# Nanobody mutations against a Tox-MPTase4 domain-containing protein

The nanobody covers a mixed surface of strands, helices and loops on a Tox-MPTase4 domain-containing protein from Actinomycetes. At the start, its framework and CDR2 lie mainly against the strands and neighboring loops, while CDR3 reaches the helices. Every structure and effect here comes from a prediction model, with nothing measured in the lab.

Target: MDAAGYFHAWHANAARRGVAPDVVAEIVRRHAVTPASFQVLGRMAEIRDPDGKSFFLLPRGTSGGDARAAALCTYILNAGTGYGTKRVWRTDFPPTPYCAAEVTRIMRRQTANRWSYRRDVRFVDRNGGRLVATPNGILMGLGGNWIQRQFCRRAGTTWGDIFMVNMGTVADPAERLRRIVESGHAWYVDAAGRAVESGLDLDRVLHHEERHCRQWAARGYAGMLADYGRELVREYAFGAINRLEEDAGLADGGYKASIPW

Starting nanobody: QVQLQESGGGLVQAGGSLRLSCAASGTIRRIYIMGWYRQAPGKEREFVAAIELNGYTNYADSVKGRFTISRDNAKNTVYLQMNSLKPEDTAVYYCAVSTYYSSMFFSFAYWGQGTQVTVSS

The two are predicted to dock like this:
């Protein structure tokens, strides 16, 4: 689909999701969104989740600047993240409104986390990993060398604006990312090293990980490492609740049992 | 520093039932995933069932409808109710759990020593 096609799909998505036309008009006016704004997506493979939301697989060699643009455009295009819309399980937070102010917040977060786009997009690509742009305006990645995998855990780890999923050794990270998106669920690696589909809603996980992206933006790289290190000591040595995980949503992140709606 | 103790294995006639238990002890705060695996003589270890902290379950196709996994989070114990047992279910059954330290650091997997289940024809 070309840039004009995605611009029209955006309006269709907004109508389908009940976004008022004046909200869309305000995004156009405030952020200068035109058909050309979606050009970066025309070079990417679109992957649909079970709700019909669009994720975009970044081609090998995609620049940090194009990755940043794709993440923002994917948020705009979808007219909603899906968080809190299914009403099966309680979410940790109310849904964030889709609006021009939220686009501004995402752009500011991207600026504060620009190191993630300048270095880590290239790092993931050069180490054999792959990335998708998500409806939350963040990147989700998979694969890479053993060093990167050592920093991933159970479901994954967020670095700046990039959520890296931990799936162990994967021959085809792009295909695995496609399966994750199409499942609409988080995945984990079991005790035997097998990839297993979790019952945890991917929309909830992505909301949780976007809140970690906000924590990185607010604290900076070194500040986030220091604060998270302190919370690890509190959690491991003293049994305290990790306050950064709590702020991101314990149930949404799978740290706590989900409660039915 | 998590220790796993399986129990409930034994000999049973085809069509019979057994209930396996696995209690986790030691210095643990949160067990995220608890599961059962099995290994028959001359075969590779295979997945049987797993249960997440939030109650979601996964089963191998060969046991769906016959086996039920459950957990008691207060006791850090996982159970496997095995009904309609077949001779091909004969194996050593292993409990495994996954804990994690944080979202930014490594999680840890721990294994039990196994309990023998033998299903006679």
């Amino acid at each position: 689909m070309d840039a004009a096609g995605y611009f029209h799909a955006w309006h269709a998505n907004a109508a389908r999701r009940g976004v008022a036309p004046d909200v869309v008009a305000e995004i156009v006016r405030r952020h200068a969104v035109t058909p050309a704004s979606f050009q970066v997506l025309g070079r990417m493979a679109e992957i649909r989740d079970p709700d019909g939301k669009s994720f975009f697989l970044l081609p090998r060699g995609t620049s940090g600047g194009d990755a940043r643009a794709a993440a923002l455009c994917t948020y705009i295009l979808n007219a909603g993240t899906g968080y809190g819309t299914k009403r099966v399980w309680r979410t940790d937070f109310p849904p964030t409104p889709y609006c021009a102010a939220e686009v501004t917040r995402i752009m500011r977060r991207q600026t504060a986390n620009r190191w993630s786009y300048r270095r880590d997009v290239r790092f993931v690509d050069r180490n054999g990993g792959r990335l998708v742009a998500t409806p939350n305006g963040i990147l989700m990645g998979l694969g890479g060398n053993w060093i990167q995998r050592q920093f991933c855990r159970r479901a994954g780890t967020t670095w700046g604006d990039i959520f890296m999923v931990n799936m162990g050794t994967v021959a085809d990270p792009a295909e695995r990312l496609r399966r994750i998106v199409e499942s609409g669920h988080a995945w984990y690696v079991d005790a035997a090293g097998r990839a297993v589909e979790s019952g945890l809603d991917l929309d909830r996980v992505l909301h949780h990980e976007e809140r970690h992206c906000r924590q990185w933006a607010a604290r900076g790289y070194a500040g986030m490492l220091a604060d998270y290190g302190r919370e690890l000591v509190r959690e491991y040595a003293f049994g305290a609740i990790n306050r950064l995980e709590e702020d991101a949503g314990l149930a949404d992140g799978g740290y706590k049992a989900s409660i039915p709606w | 520093q998590v220790q796993l103790q399986e129990s409930g294995g034994g000999l049973v006639q085809a069509g019979g039932s057994l209930r396996l238990s696995c209690a986790a002890s030691g210095t643990i705060r949160r067990i995220y995933i608890m599961g059962w695996y099995r290994q028959a003589p001359g075969k590779e270890r295979e997945f049987v069932a797993a249960i997440e902290l939030n109650g979601y379950t996964n089963y191998a196709d060969s046991v769906k409808g016959r086996f039920t996994i459950s957990r008691d989070n207060a006791k850090n114990t996982v159970y496997l109710q095995m009904n309609s047992l077949k001779p091909e279910d004969t194996a050593v059954y292993y409990c495994a759990v996954s804990t994690y330290y944080s979202s930014m650091f490594f999680s840890f997997a721990y294994w039990g020593q196994g309990t023998q289940v033998t299903v006679s024809s």

Numbering runs sequentially along each chain, without an antibody scheme. Each round mutates the best nanobody so far, called the reference, and is compared with it.

## 1. Positions 52, 101 and 106

Glutamate 52 to alanine, tyrosine 101 to phenylalanine and phenylalanine 106 to proline together rank far lower, with no reliable pose. In the reference, CDR2's Glu52 hydrogen-bonds to target Ser198 and the Gly199 backbone, which alanine's side chain cannot do. That loss or a proline-distorted CDR3 could be responsible.

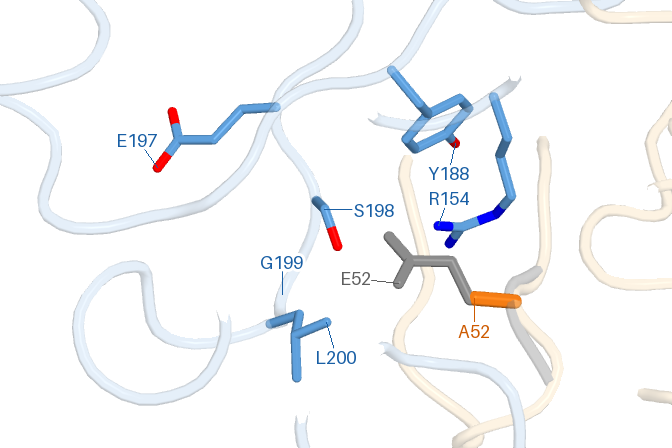
Glutamate 52 to alanine on the earlier pose, near target Ser198 and Gly199, with the old side chain gray, the new one orange and target residues blue. These views use one predicted model apiece and draw its polar contacts as dashes; the description keeps to bonds found in a majority of the models.

## 2. Position 32

Tyrosine 32 to tryptophan in CDR1 is predicted to be neutral, so the reference stays. The larger ring leaves target Gly254 and Tyr255 for Tyr188, and the nanobody's Met104 loses target Thr157. One packing arrangement apparently substitutes for another.

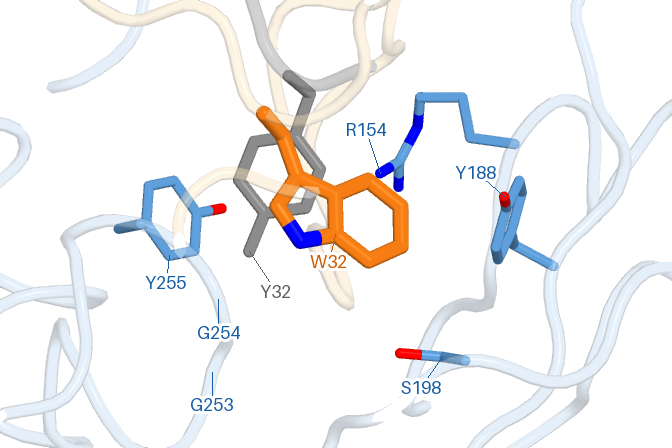
Tyrosine 32 to tryptophan, with target Tyr188, Gly254 and Tyr255.

## 3. Positions 54, 100 and 103

Asparagine 54 to glycine, tyrosine 100 to histidine and serine 103 to arginine are computed to be strongly unfavorable, and the model cannot place the variant confidently. Originally, Asn54 rests on target Ala257, Tyr100 on target Arg154 and Tyr255, and Ser103 hydrogen-bonds to target Glu245 and Tyr255. A long, charged arginine may fit poorly here, but it is not tested alone.

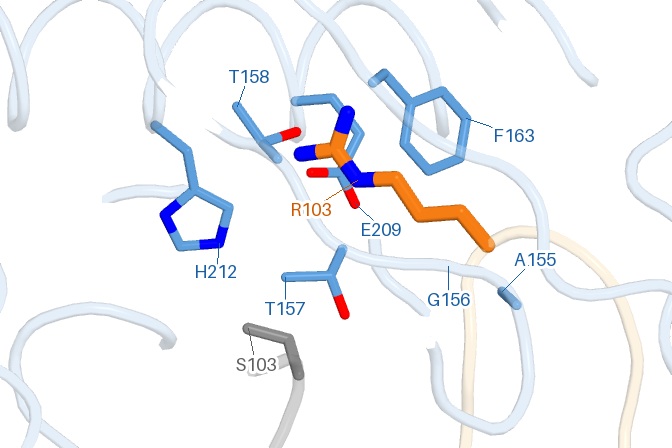
Serine 103 to arginine on the earlier pose, near target Thr157, Glu209 and His212.

## 4. Positions 33, 56 and 105

Isoleucine 33 to lysine, tyrosine 56 to phenylalanine and phenylalanine 105 to leucine rank much lower, leaving the pose uncertain. Lysine puts a charge where Ile33 packed against target Tyr188. Phenylalanine lacks the hydroxyl of Tyr56, which hydrogen-bonded to target Trp89 and Gly199, and leucine replaces a ring lying on target Leu232. Any of these could contribute.

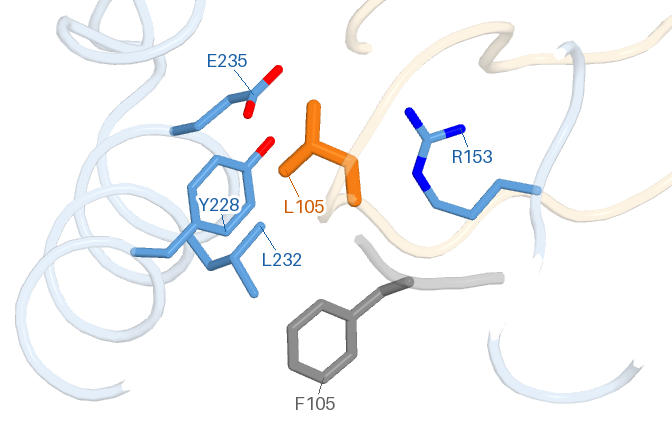
Phenylalanine 105 to leucine on the earlier pose, near target Tyr228 and Leu232.

## 5. Positions 56, 58 and 102

Tyrosine 56 to leucine, asparagine 58 to leucine and serine 102 to proline are predicted to impair binding severely. No dependable pose emerges. Leucine side chains can reproduce neither Tyr56's hydrogen bonds nor that of Asn58 to the target Glu197 backbone. Ser102 only grazes the target, but proline might constrain CDR3.

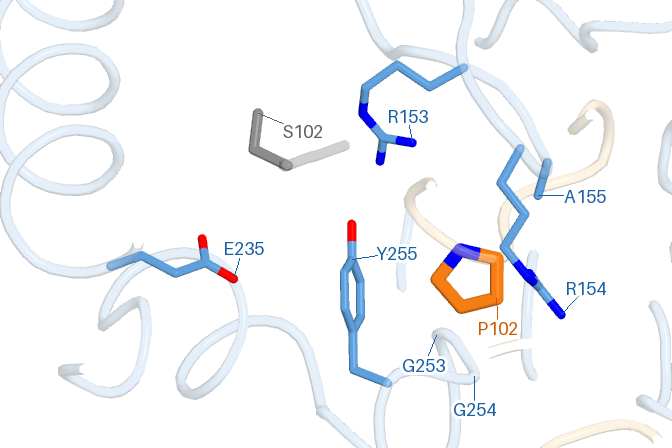
Serine 102 to proline on the earlier pose, near target Glu235 and Tyr255.

## 6. Position 101

Tyrosine 101 to leucine is predicted to be harmless, though it is not kept. This CDR3 side chain moves from target Tyr236 to Tyr255, while the nanobody's Arg29 takes over packing on Tyr236. A ring seems dispensable here at this stage.

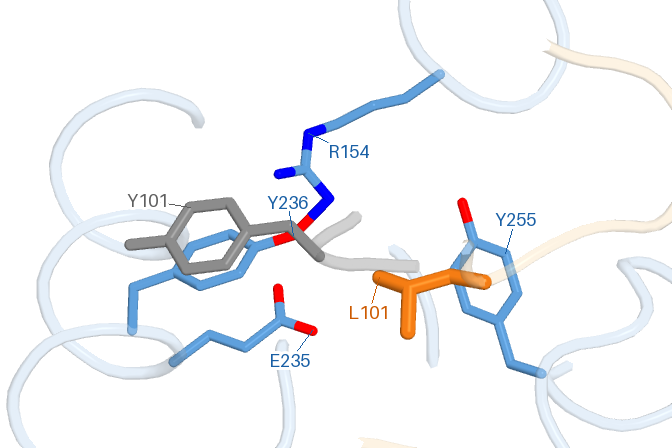
Tyrosine 101 to leucine, with the old binder laid onto the new pose, near target Tyr236 and Tyr255.

## 7. Positions 29, 103 and 107

Arginine 29 to serine, serine 103 to asparagine and serine 107 to glutamine rank level with the reference, which stays. Position 29 lets go of target Gly239, position 103 loses its hydrogen bonds to target Glu245 and Tyr255, and position 107 remains peripheral. Those lost contacts appear to matter little.

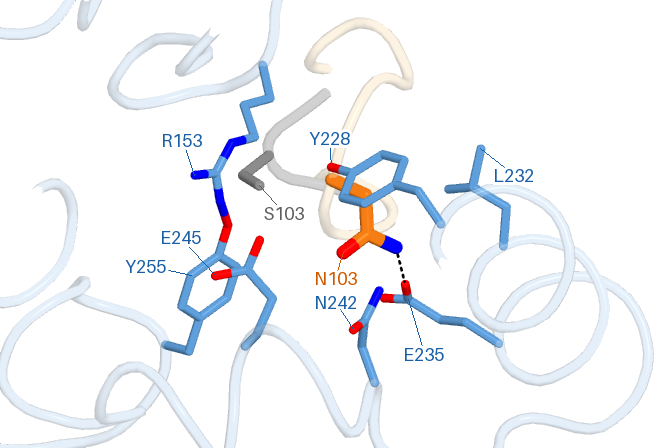
Serine 103 to asparagine, with target Tyr228, Glu245 and Tyr255.

## 8. Positions 53, 98 and 102

Leucine 53 to glutamine, serine 98 to tryptophan and serine 102 to glycine are predicted to be deleterious. Trp98 gains packing on target Tyr188, Asp190 and Ala191, but the pose shifts. Polar Gln53 only brushes target Lys256 and Ala257, where leucine packed, and framework Trp111 loses target Ala192. The added bulk may displace existing contacts.

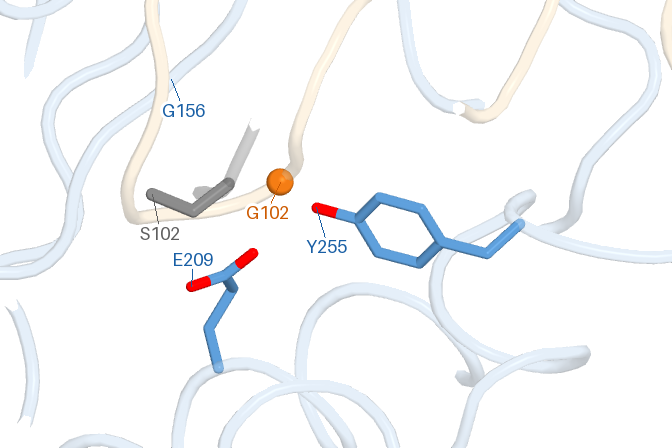
Serine 102 to glycine, with the old binder laid onto the new pose, near target Glu209 and Tyr255.

## 9. Positions 58, 100 and 103

Asparagine 58 to tyrosine, tyrosine 100 to isoleucine and serine 103 to phenylalanine rank far lower, without a trustworthy pose. The mutations replace the hydrogen-bonding partners of target Glu197 and Glu245, along with the ring against target Arg154 and Tyr255. Their individual effects cannot be separated.

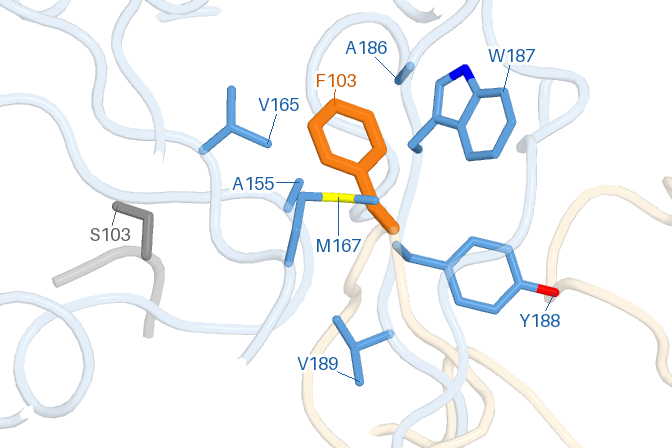
Serine 103 to phenylalanine on the earlier pose, near target Ala155, Ala186 and Tyr188.

## 10. Positions 102, 103 and 104

Serine 102 to glycine, serine 103 to phenylalanine and methionine 104 to tryptophan are predicted to improve binding and become the reference. Gly102's backbone hydrogen-bonds to target Tyr236, and Phe103 trades polar contacts for packing on target Tyr228. Where methionine met target Thr157 and Tyr228, Trp104 reaches Trp159, Leu225 and Leu232.

Large rings plausibly suit this hydrophobic patch. Gly102 and Phe103 each appeared in lower-ranking combinations earlier, so the accompanying mutations matter.

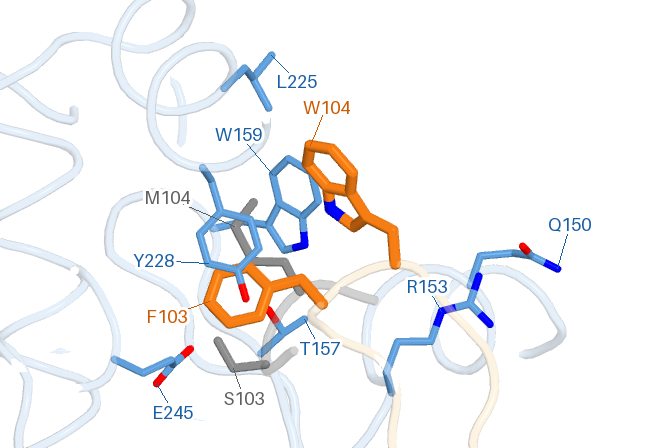
Serine 103 to phenylalanine and methionine 104 to tryptophan, with target Trp159, Leu225 and Tyr228.

## 11. Position 109

Alanine 109 to tyrosine is computed to be favorable and is carried forward. Alanine touched only target Ala191. Tyrosine extends across Val189, Asp190 and Ala191 and hydrogen-bonds to the Val189 backbone. A broad ring with a polar tip seems well matched to this stretch of strand and loop.

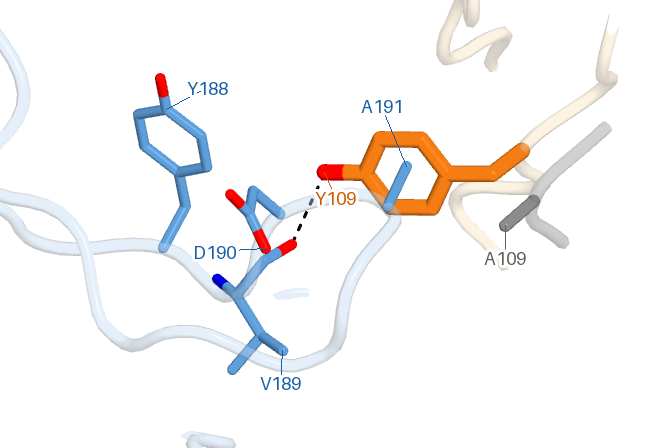
Alanine 109 to tyrosine, with target Val189, Asp190 and Ala191.

## 12. Position 109

Tyrosine 109 to glutamine is predicted to be very harmful, and confidence in the pose disappears. Glutamine can hydrogen-bond but offers no ring to cover target Val189 through Ala191. Since alanine was tolerated, ring loss is probably only part of the explanation; a flexible polar group may itself be unwelcome.

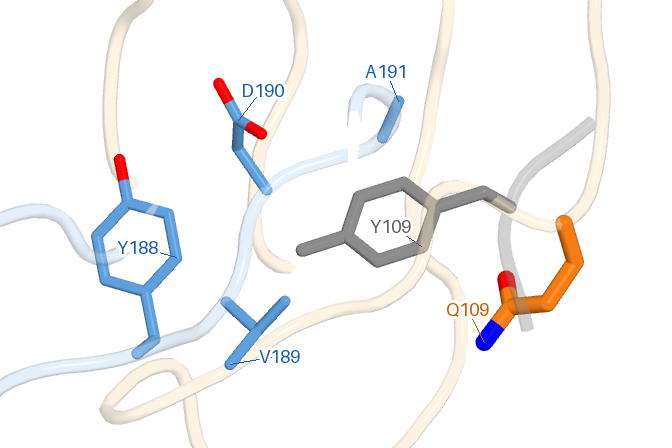
Tyrosine 109 to glutamine on the earlier pose, near target Val189 and Ala191.

## 13. Positions 32, 33 and 100

Tyrosine 32 to phenylalanine, isoleucine 33 to valine and tyrosine 100 to threonine rank higher, giving a new reference. Phe32 keeps target Gly254 and swaps Tyr255 for Tyr188, which Val33 still contacts. Thr100 packs on target Tyr255, whereas Tyr100 had by now lost steady contact.

The pose shifts, bringing nanobody Tyr101 onto target Ala186 and Leu200, and nanobody Asn54 onto target Trp89. The smaller side chains may jointly permit a closer fit.

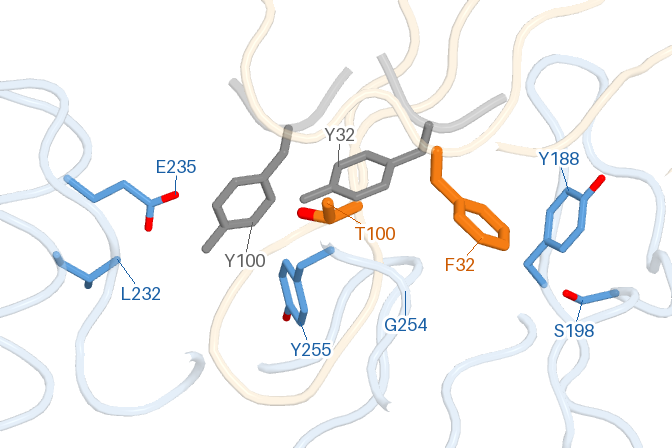
Tyrosine 32 to phenylalanine and tyrosine 100 to threonine, with target Tyr188, Gly254 and Tyr255.

## 14. Position 102

Glycine 102 to threonine is computed to be unfavorable. Neither residue makes much contact, but the pose moves, and CDR2's Asn54 loses its packing on target Trp89 and its hydrogen bonds to target Ser258. A branched side chain may disturb CDR3's shape, with consequences across the interface.

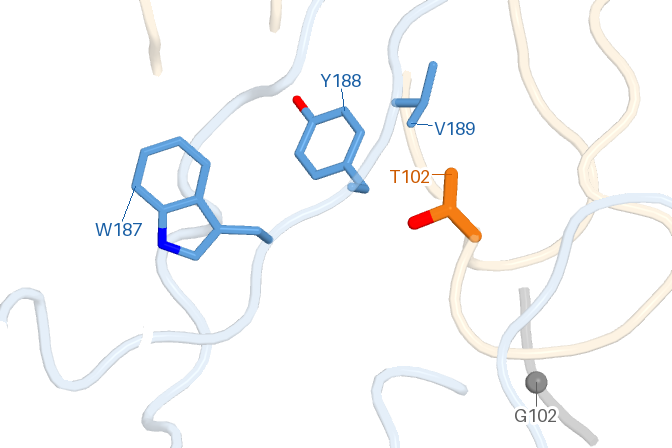
Glycine 102 to threonine, with the old binder laid onto the new pose, near target Trp187 and Tyr188.

## 15. Positions 29, 105 and 109

Arginine 29 to serine, phenylalanine 105 to tyrosine and tyrosine 109 to leucine rank lower. Ser29 gives up target Gly239, and position 105 leaves target Asn242 and Glu245 to hydrogen-bond with Tyr255. Leu109 retains only target Ala191. Given rounds 11 and 12, losing Tyr109 is a plausible cause, though it is not isolated here.

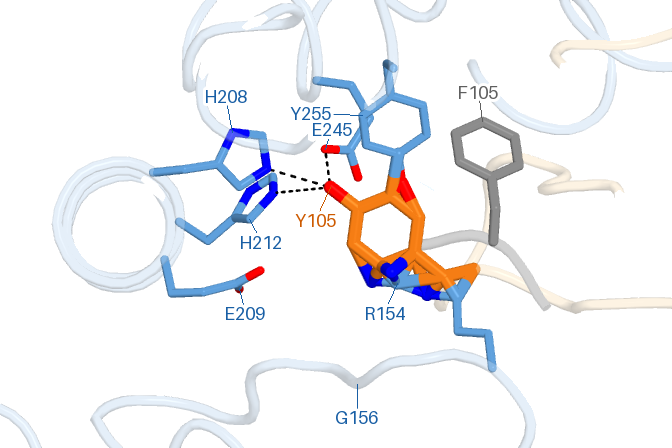
Phenylalanine 105 to tyrosine, with target Glu245 and Tyr255.

## 16. Positions 100, 102 and 103

Threonine 100 to tyrosine, glycine 102 to serine and phenylalanine 103 to glycine are predicted to be neutral and are not adopted. The pose shifts, and position 103 loses its packing on target Thr158 and His212 and its backbone bond to Gly156. Ser102 hydrogen-bonds to target Glu235, and Tyr100 covers target Gly254 and Tyr255, perhaps compensating.

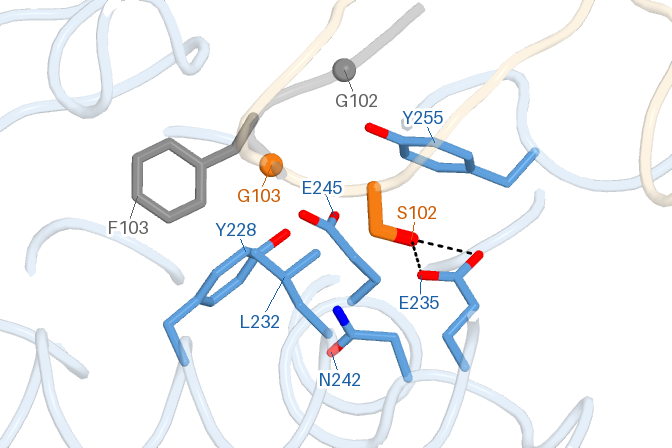
Phenylalanine 103 to glycine and glycine 102 to serine, with the old binder laid onto the new pose, near target Tyr228, Glu235 and Glu245.

## What the predictions favor

The round 13 design is the best overall, ranking far above the start with a confidently predicted interface. It carries Phe32, Val33, Thr100, Gly102, Phe103, Trp104 and Tyr109.

Final nanobody: QVQLQESGGGLVQAGGSLRLSCAASGTIRRIFVMGWYRQAPGKEREFVAAIELNGYTNYADSVKGRFTISRDNAKNTVYLQMNSLKPEDTAVYYCAVSTTYGFWFFSFYYWGQGTQVTVSS

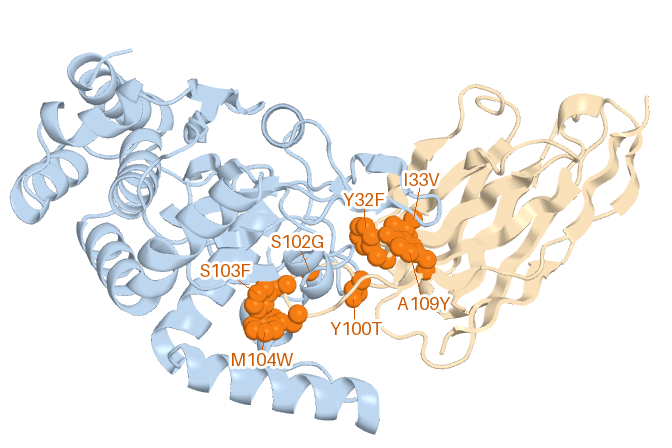
The final complex, with the target pale blue, the nanobody pale orange and side chains that differ from the start as orange spheres.

The clearest predicted preference is for tyrosine at nanobody position 109, covering target Val189 through Ala191. In CDR3, the predictions favor an aromatic cluster at 103 to 105, with Trp104 ending up against target His212, Tyr228 and Glu245, although Phe103 is replaceable alongside other changes. Phe32 and Val33 supply hydrophobic packing on target Tyr188, and position 102 appears to suit glycine or serine.

CDR2 contributes polar contacts, from Glu52 to target Ser198 and Gly199 and from Asn54 to target Ser258. Every combination altering CDR2 ranks lower, so it is prudent to preserve it, even though no residue there is tested alone.

The predictions argue against glutamine at 109 and threonine at 102. Proline in CDR3 and a positive charge at 33 or 103 also warrant caution, though that evidence comes only from combined mutations.